The target surface that the binder covers is a mixed patch of helix, strand and loop, rich in arginine and dotted with aromatic rings. It belongs to a PadR family transcriptional regulator from a Gemmatimonadota bacterium, and the sequence used may be only one domain of it. Structures and binding effects here are all computed; none has been measured.

Target: MTQITALILRAISAGYQYGFDIMEACQLPSGTVYPALRRLEKAGYLASSWESTAAAQAAARPRRKIYELTTDGTTALHAAERRLAEARRLLRDLPPAPTGEA
Starting binder: LFFLFERIVRRARREGMSLRELILEILQLVIERVPPREIAREFNRMLIEIPDEFNDDAEAMDLAYIFGKKLKRARSDEEIERHIERFRRKLRA

The two are predicted to dock like this:
Amino acid sequence: MTQITALILRAISAGYQYGFDIMEACQLPSGTVYPALRRLEKAGYLASSWESTAAAQAAARPRRKIYELTTDGTTALHAAERRLAEARRLLRDLPPAPTGEA
Amino acid sequence: LFFLFERIVRRARREGMSLRELILEILQLVIERVPPREIAREFNRMLIEIPDEFNDDAEAMDLAYIFGKKLKRARSDEEIERHIERFRRKLRA
Repeated sequence: MTQITALILRAISAGYQYGFDIMEACQLPSGTVYPALRRLEKAGYLASSWESTAAAQAAARPRRKIYELTTDGTTALHAAERRLAEARRLLRDLPPAPTGEA
Repeated sequence: LFFLFERIVRRARREGMSLRELILEILQLVIERVPPREIAREFNRMLIEIPDEFNDDAEAMDLAYIFGKKLKRARSDEEIERHIERFRRKLRA
């Protein structure tokens, strides 16, 4: 799982469910986010649905696609977060670089 | 105006137009027939009525949503024209 992919899953977990809101939360461009959303859905980490026409009419705005984590997506996010936490720990504890031969 | 919208949708269905192409046709229809200050309202009304069979492009609808908000906040006809040009460019990219 890439760092970008994990960031997107985290944003959706936090409640950012529209493509543009996910872009803003992640500070990523649309050319990165929308292809990643398609890949994640195809892989089974996301489910998506379009807002209904009735909901759009009631809200007086165009319908948009909504993204949610699947069970697999939640599991993948948690695994990615554990790996990040471990990476942070290792970087904090990194020993000094070896001295080159002089 | 809604009669012309329905004609555009029927043609889009017949020709297999993408959502982006359909949105651009709808925008052109509105621009040609509606005063600048009314464009946001009329465009939004037509976007709501696009049939679900054109649900093929999440980015396009997100862009159209943001464009509509920018138009409502616009303070001059020049600003409206700039938003329109920028939006067209984004949809065609």

On the target, Phe20, Ser30 and Tyr34 line one side of the patch, Trp50 and Lys65 sit on strands, and a loop from Ala60 to Arg64 supplies three arginines and a proline. The binder, a 93-residue minibinder, meets this patch with its helices 3 and 4 and the loop between them. Each variant below is compared with the baseline, meaning the best design so far.

## Variant 1: positions 48 and 59

Would Ile48 to Leu with Glu59 to Trp likely compromise the hold of the binder on the target?

Result: Yes, likely compromising it severely, so the baseline stays. In the baseline, Ile48 on helix 3 packs against target Ala56, Gln57, Ala60 and Arg61, while Glu59 on helix 4 hydrogen-bonds to target Ser30 and packs on Tyr34. The variant's pose is too uncertain to show new contacts. Trp lacks the acidic group of Glu, which may matter beside Ser30, but the pair cannot say which substitution does the harm.

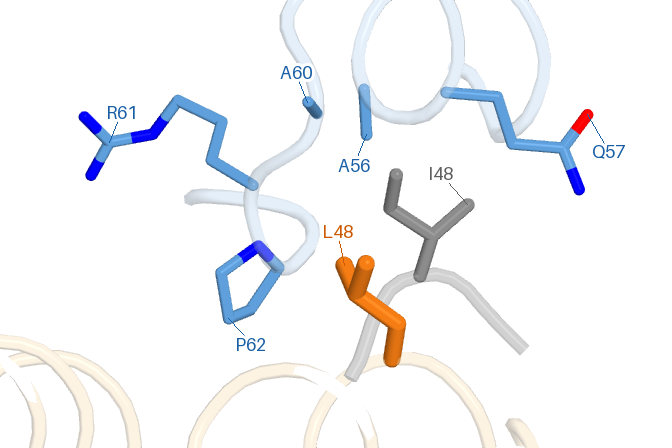
Ile48 to Leu beside target Ala56, Gln57, Ala60, Arg61 and Pro62, with the old side chain gray, the new one orange and the target's residues blue. Dashes in these pictures mark polar contacts in a single prediction; the text goes by what most predictions agree on, which may be fewer bonds.

## Variant 2: position 59

Real talk: is Glu59 to Asp bad news for binding?

Result: Yes, predicted binding suffers badly, and the baseline is kept. This substitution stands alone and keeps the negative charge, yet the model finds no dependable pose for it. Glu59 holds target Ser30 by a hydrogen bond and rests on Tyr34. Asp is shorter, so it perhaps cannot serve both neighbors as well.

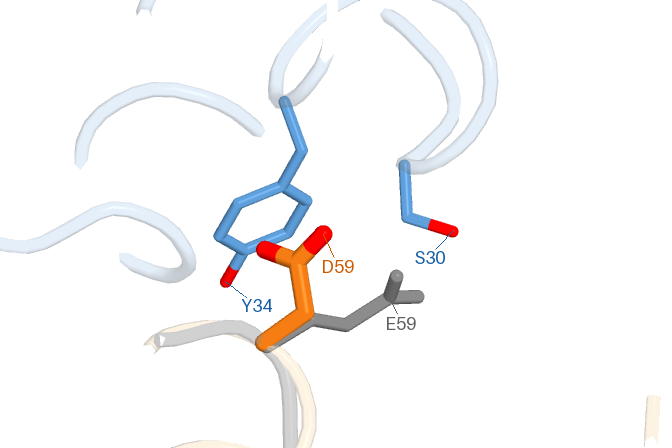
Glu59 to Asp, laid onto the earlier design's pose, near target Ser30 and Tyr34.

## Variant 3: positions 44 and 58

What's the verdict on Asn44 to Phe with Ala58 to Val?

Result: Unfavourable, with much weaker predicted binding; the baseline does not change. Asn44, on helix 3, hydrogen-bonds through its side chain to the backbone of target Ala60. Ala58, at the start of helix 4, packs on target Trp50 and Lys65. No reliable pose shows what replaces these contacts. Phe cannot make the hydrogen bond that Asn makes, a likely cost, though Val may add its own.

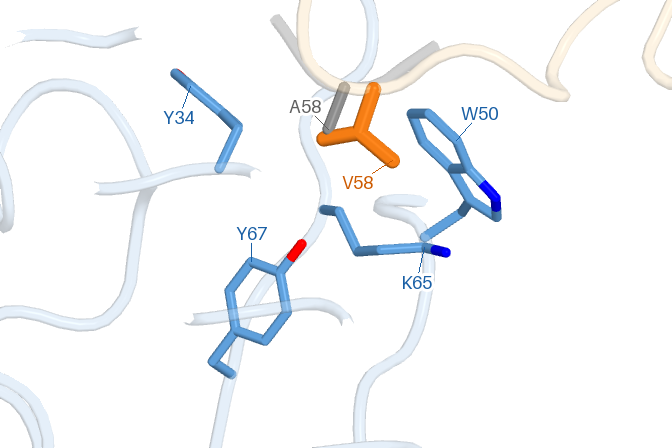
Ala58 to Val, with target Tyr34, Trp50, Lys65 and Tyr67 drawn.

## Variant 4: position 63

Would Leu63 to Met likely compromise the hold of the binder on the target?

Result: Unlikely; the hold would probably tighten, and this variant becomes the baseline. Position 63 lies on helix 4, and neither Leu nor Met makes a steady contact with the target. The contacts therefore leave the predicted gain unexplained.

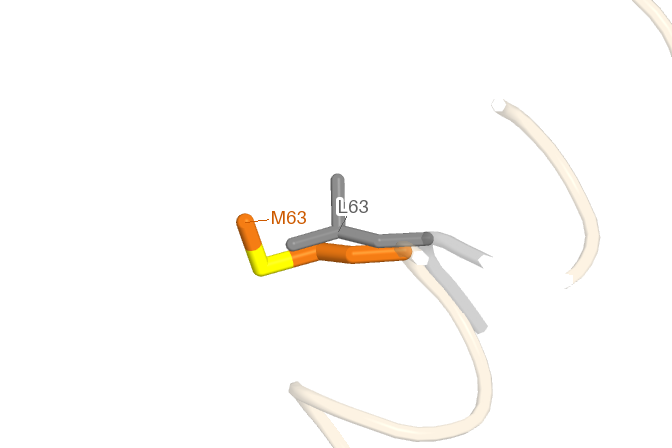
Leu63 to Met on helix 4, where no target residue is close enough to be drawn.

## Variant 5: positions 55 and 69

Real talk: are Asn55 to Phe and Lys69 to Glu together bad news for binding?

Result: No, good news: predicted binding rises, and both substitutions carry forward. Asn55, in the loop, packs on target Trp50 and Arg63 and hydrogen-bonds to Arg63. Phe55 keeps the packing, loses that hydrogen bond, and gains one from its own backbone to Trp50. Position 69, on helix 4, has no steady target contact before or after.

Elsewhere, Asn44 now packs on target Pro62, Ala58 on Tyr34, and Asp62 hydrogen-bonds to the backbone of Gly19. In exchange, the backbone hydrogen bonds from Ile50 and Pro51 to Arg63 disappear, as does Asp52's to Thr53. An aromatic ring plausibly suits the surface of Trp50, but the gain belongs to the pair.

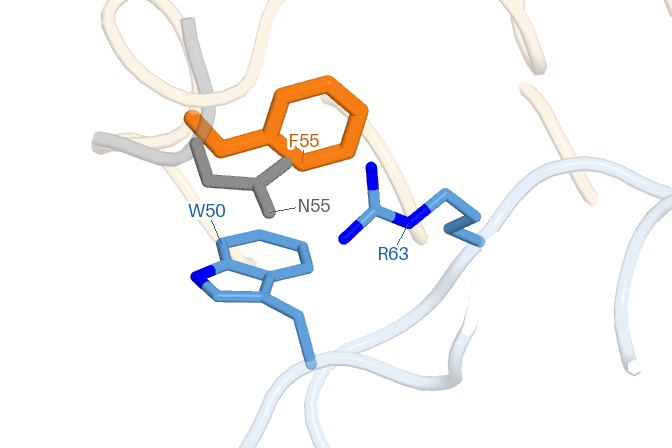
Asn55 to Phe beside target Trp50 and Arg63.

## Variant 6: positions 62 and 63

What's the verdict on Asp62 to Ser with Met63 to Arg?

Result: Unfavourable, with far weaker predicted binding, so the baseline holds. Asp62, on helix 4, hydrogen-bonds to the backbone of target Gly19 and Phe20 and to Tyr34, and also packs on Phe20. Met63 only grazes Phe20. The variant yields no pose worth reading for contacts. Ser is smaller and uncharged, and may not sustain so many contacts; Arg63's share is unknown.

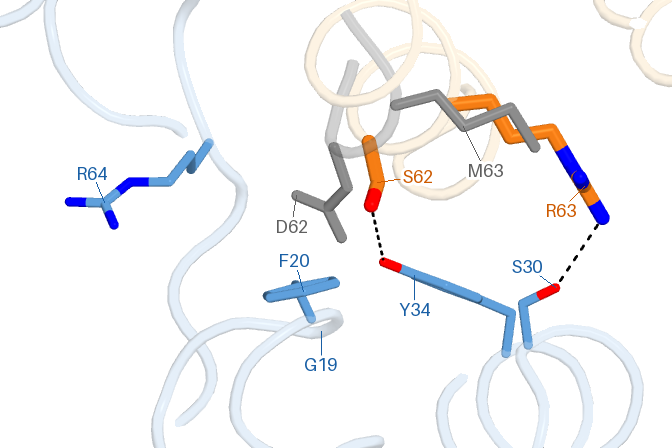
Asp62 to Ser and Met63 to Arg, near target Gly19, Phe20, Ser30, Tyr34 and Arg64.

## Variant 7: positions 52 and 62

Would Asp52 to Ser with Asp62 to Met likely compromise the hold of the binder on the target?

Result: Yes, likely compromising it heavily; the baseline remains. Asp52, in the loop, forms a salt bridge with target Arg63, and Asp62 makes the hydrogen bonds to Gly19, Phe20 and Tyr34. The variant's own contacts cannot be trusted. Both substitutions remove a negative charge, and uncharged Ser cannot form a salt bridge, so either loss could contribute.

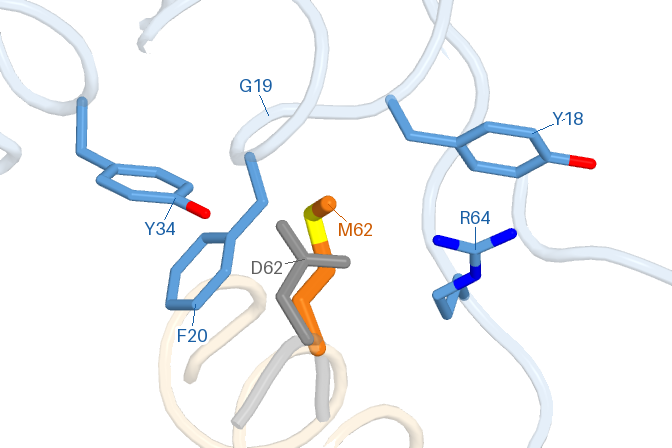
Asp62 to Met, laid onto the earlier design's pose, with target Tyr18, Gly19, Phe20, Tyr34 and Arg64 drawn.

## Variant 8: positions 57 and 61

Real talk: are Asp57 to Leu and Met61 to Ile together bad news for binding?

Result: Yes, predicted binding suffers greatly, and the baseline stands. Asp57, at the end of the loop, makes only glancing contact with target Trp50, whereas Met61 on helix 4 packs firmly on that same ring. The new arrangement is not settled. Ile is stiffer and more branched than Met, so it may fit Trp50 less well, but Leu57 could also be at fault.

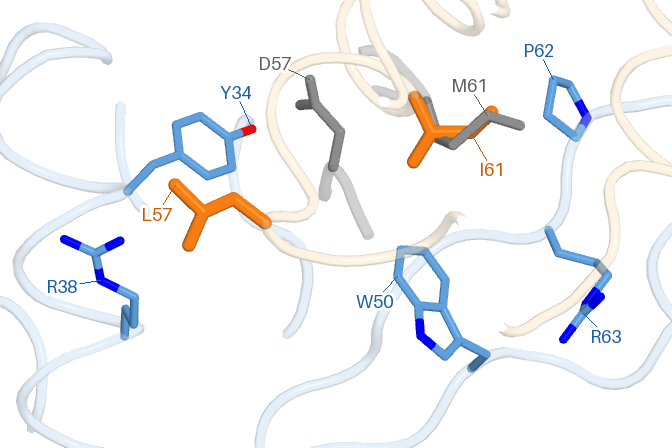
Met61 to Ile and Asp57 to Leu, near target Tyr34, Arg38, Trp50, Pro62 and Arg63.

## Variant 9: positions 47 and 62

What's the verdict on Leu47 to Lys with Asp62 to Tyr?

Result: Unfavourable, with far weaker predicted binding; the baseline is retained. Leu47, on helix 3, packs on target Pro62, and Asp62 makes its hydrogen bonds around Gly19, Phe20 and Tyr34. No replacement contacts can be read with confidence. Lys brings a positive charge to a nonpolar contact near several target arginines, a plausible penalty that this pair does not isolate.

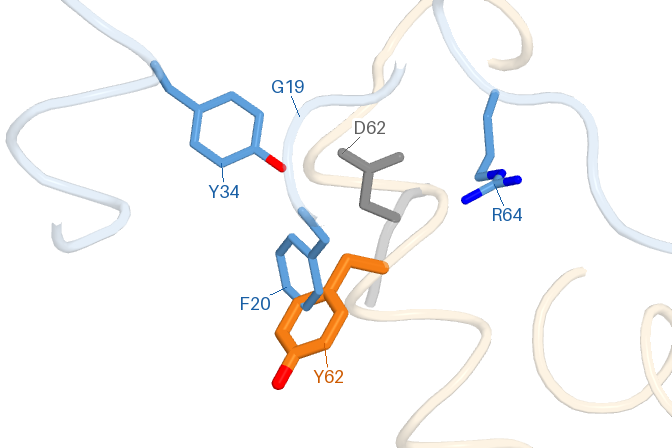
Asp62 to Tyr, laid onto the earlier design's pose, near target Gly19, Phe20, Tyr34 and Arg64.

## Variant 10: position 59

Would Glu59 to Thr likely compromise the hold of the binder on the target?

Result: Yes, likely compromising it strongly, and the baseline goes on unchanged. Here the contacts can be compared: Thr59 still packs on target Tyr34, but the hydrogen bond to Ser30 is gone. Thr is shorter and uncharged, which suggests that packing on Tyr34 alone is not enough at this position.

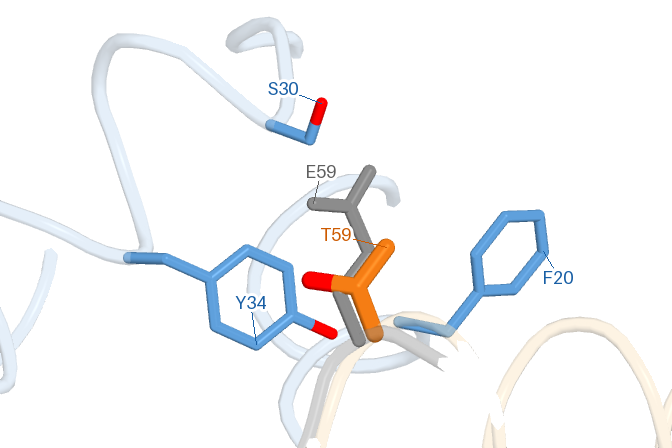
Glu59 to Thr, with target Phe20, Ser30 and Tyr34 drawn.

## Variant 11: positions 48 and 55

Real talk: are Ile48 to Asn and Phe55 to Trp together bad news for binding?

Result: No, it's neutral news: predicted binding is about the same, so the baseline is not replaced. Ile48 packs on target Ala56, Gln57, Ala60 and Arg61. Asn48 instead packs on Gln57, Pro62 and Arg63 and hydrogen-bonds to the backbone of Arg61 and Arg63. Trp55 keeps Phe55's packing on Trp50 and Arg63 but loses the backbone hydrogen bond to Trp50. Lys72 also gains a hydrogen bond to the backbone of Ala60. New polar contacts may offset the lost nonpolar ones.

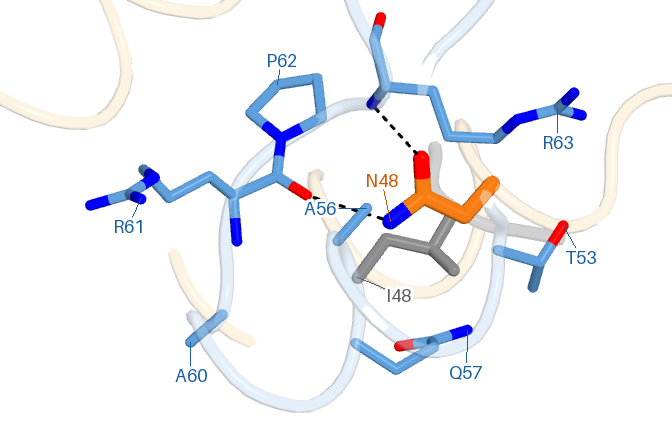
Ile48 to Asn, near target Thr53, Ala56, Gln57, Ala60, Arg61, Pro62 and Arg63.

## Variant 12: position 61

What's the verdict on Met61 to Tyr?

Result: Unfavourable, with much weaker predicted binding; the baseline persists. Met61 packs on target Trp50, and this substitution is tested alone. The model offers no firm pose for Tyr61. Its ring is bulkier and more rigid than Met's flexible chain, so it may not fit here, even though the neighbor is aromatic.

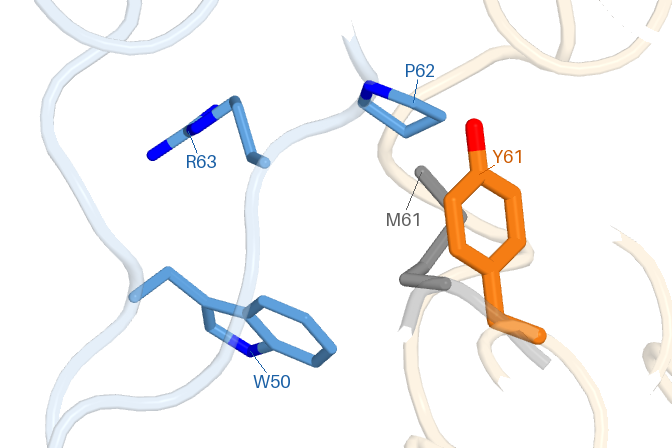
Met61 to Tyr beside target Trp50, Pro62 and Arg63.

## Variant 13: position 62

Would Asp62 to Tyr likely compromise the hold of the binder on the target?

Result: Yes, likely compromising it severely, and the baseline survives. Tested alone, Tyr62 has a readable pose. It packs on target Phe20, Met23, Ser30 and Tyr34, but Asp62's hydrogen bonds to Tyr34 and to the backbone of Gly19 and Phe20 are gone. Asn44 also loses its packing on Pro62, Glu59 its hydrogen bond to Ser30, and Tyr65 its packing on Arg64, while Ile50 gains a backbone hydrogen bond to Arg63. Added nonpolar packing apparently does not repay the lost polar contacts.

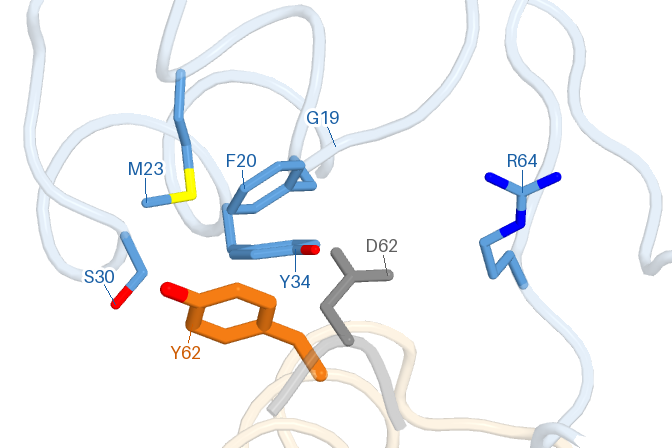
Asp62 to Tyr, with target Gly19, Phe20, Met23, Ser30, Tyr34 and Arg64 drawn.

## Variant 14: positions 63 and 69

Real talk: are Met63 to Leu and Glu69 to Gln together bad news for binding?

Result: No, it's neutral news: predicted binding barely moves, and the baseline stays put. Met63 only skims target Phe20, and Leu63, the starting residue, has no steady contact. Position 69 touches nothing steadily with either side chain. With so little contact at stake, a small effect is unsurprising.

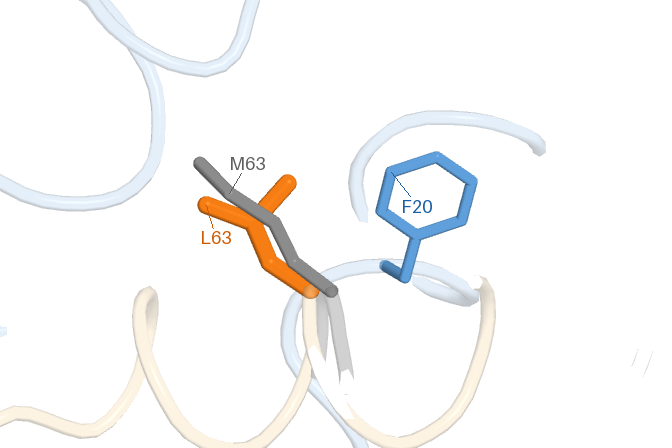
Met63 to Leu near target Phe20.

## Variant 15: positions 44 and 61

What's the verdict on Asn44 to Thr with Met61 to Asp?

Result: Unfavourable, with far weaker predicted binding, leaving the baseline in place. Asn44 hydrogen-bonds to the backbone of target Ala60 and packs on Arg61 and Pro62; Met61 packs on Trp50. What the new side chains do is unclear. Asp puts a charge where a nonpolar chain met an aromatic ring, a probable cost, but Thr44 may share the blame.

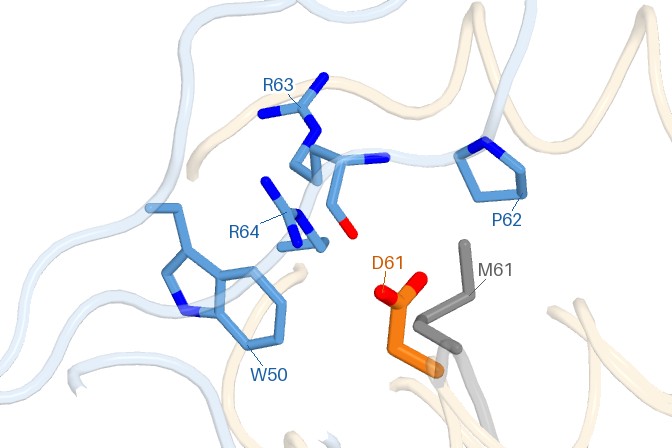
Met61 to Asp, near target Trp50, Pro62, Arg63 and Arg64.

## Variant 16: positions 61 and 64

Would Met61 to Asn with Ala64 to Leu likely compromise the hold of the binder on the target?

Result: Yes, likely compromising it badly, so the baseline is untouched. Met61 packs on target Trp50, and Ala64, further along helix 4, just brushes Pro62. The variant's contacts cannot be resolved. Asn is shorter and more polar than Met and may cover Trp50 poorly, although the larger Leu64 could also disturb the fit.

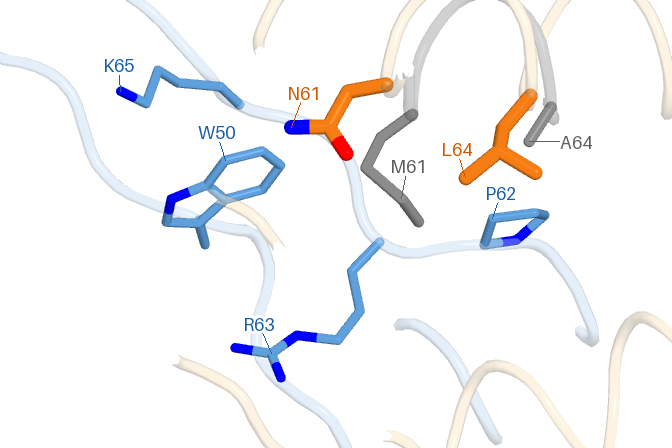
Met61 to Asn and Ala64 to Leu, laid onto the earlier design's pose, near target Trp50, Pro62, Arg63 and Lys65.

## Variant 17: positions 55 and 65

Real talk: are Phe55 to Asn and Tyr65 to Gln together bad news for binding?

Result: Yes, predicted binding suffers plainly, and the baseline is kept. Asn55, the starting residue, still packs on target Trp50 and Arg63, but trades the backbone hydrogen bond to Trp50 for one to Arg63. Gln65, on helix 4, keeps Tyr65's packing on Arg61 and Pro62 but loses Arg64.

Ile50 and Pro51 regain backbone hydrogen bonds to Arg63, and Ala58 shifts its packing from Tyr34 to Trp50. Asn44 loses Pro62, and Asp62 loses the backbone of Gly19. The loss of two aromatic rings may explain the drop, without showing which counts more.

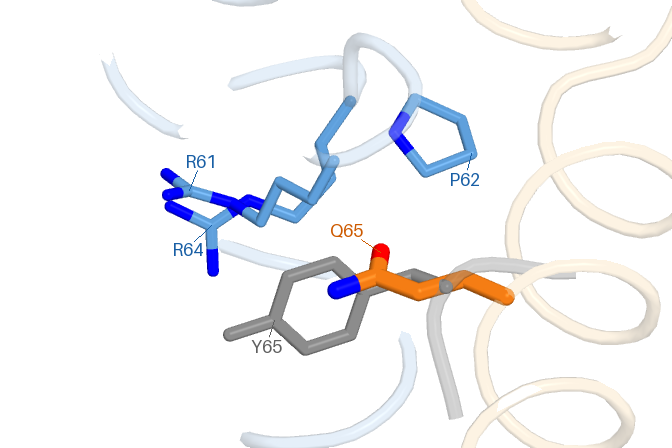
Tyr65 to Gln beside target Arg61, Pro62 and Arg64.

## Variant 18: positions 61 and 72

What's the verdict on Met61 to Asn with Lys72 to Glu?

Result: Unfavourable, with much weaker predicted binding; the baseline is unchanged. Asn61 still packs on target Trp50. Lys72, late in helix 4, hardly meets Ala60, while Glu72 forms a salt bridge with Arg61, and Glu69 now packs on Arg61 too. Against that, Asn44 loses Pro62, Ala58 loses Tyr34, and Asp62 loses the backbone of Phe20. The new charge pairing apparently does not compensate for the changes elsewhere.

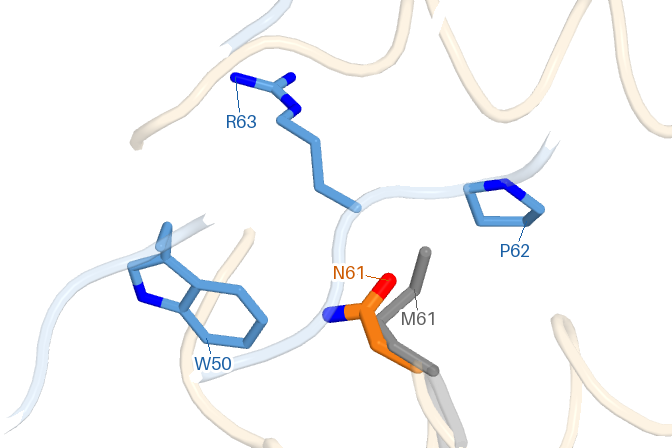
Met61 to Asn, with target Trp50, Pro62 and Arg63 drawn.

## Variant 19: positions 44 and 69

Would Asn44 to Leu with Glu69 to Gln likely compromise the hold of the binder on the target?

Result: Yes, likely compromising it severely, and the baseline stands. Asn44 hydrogen-bonds to the backbone of target Ala60 and packs on Arg61 and Pro62; Glu69 has no steady contact. The variant has no pose clear enough to compare. Leu cannot make Asn's hydrogen bond, and Glu69 to Gln sits in a neutral pair earlier, so suspicion falls on position 44, without proof.

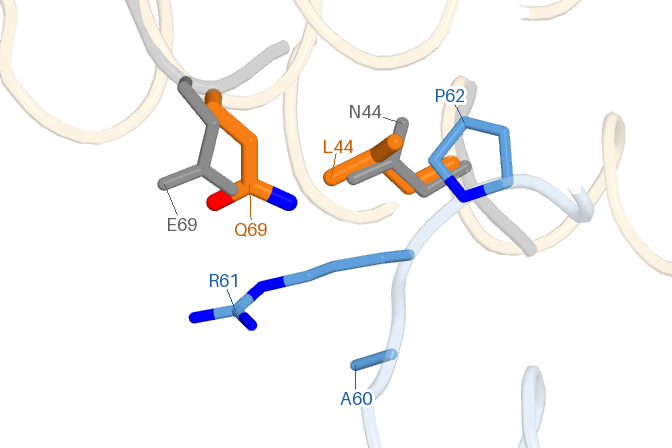
Asn44 to Leu and Glu69 to Gln, laid onto the earlier design's pose, near target Ala60, Arg61 and Pro62.

## The best design

The overall best is the baseline set by variant 5. It differs from the start by Leu63 to Met, Asn55 to Phe and Lys69 to Glu, and is predicted to bind far better than the start.

Final binder: LFFLFERIVRRARREGMSLRELILEILQLVIERVPPREIAREFNRMLIEIPDEFFDDAEAMDMAYIFGEKLKRARSDEEIERHIERFRRKLRA

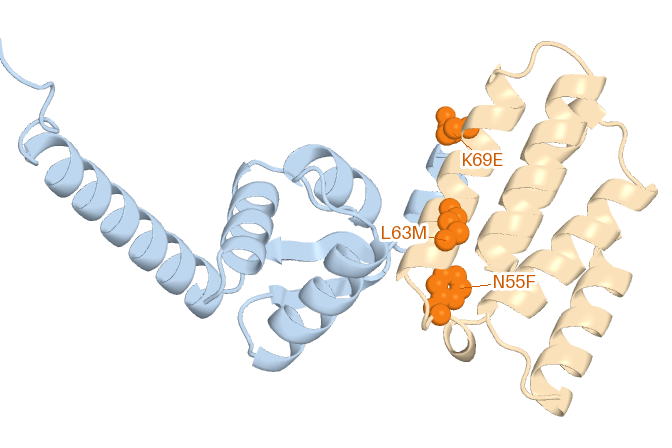
The whole final complex, with the target pale blue, the binder pale orange and the side chains that differ from the start shown as orange spheres.

## What this target wants from a binder

The predictions favor an acidic, well-matched start to helix 4. Position 59 wants Glu, reaching target Ser30 and Tyr34: Asp and Thr each fail alone. Position 62 wants Asp, hydrogen-bonding around Gly19, Phe20 and Tyr34: Tyr fails alone, and Ser and Met fail in pairs.

Facing target Trp50, position 61 favors flexible, nonpolar Met. Tyr fails alone, and Ile, Asp and Asn fail in company. Position 55 seems to favor an aromatic side chain: Phe arrives in a winning pair, Trp appears in a neutral one, and a return to Asn, alongside the loss of Tyr65, is worse.

Along the target's Ala60 to Arg64 loop, Asn44 looks valuable for its hydrogen bond and packing, though Phe, Thr and Leu are tested there only in pairs. Keeping Leu47 on Pro62, Asp52 on Arg63 and Tyr65 on the arginines is also sensible, on similarly shared evidence. Position 48 is more tolerant, since Asn appears there in a neutral pair. Positions 63 and 69 carry little direct contact, so their part in the gains remains unexplained.

What to avoid, then, is shortening Glu59, trading Asp62's polar contacts for nonpolar bulk, or replacing Met61 with a rigid or polar side chain.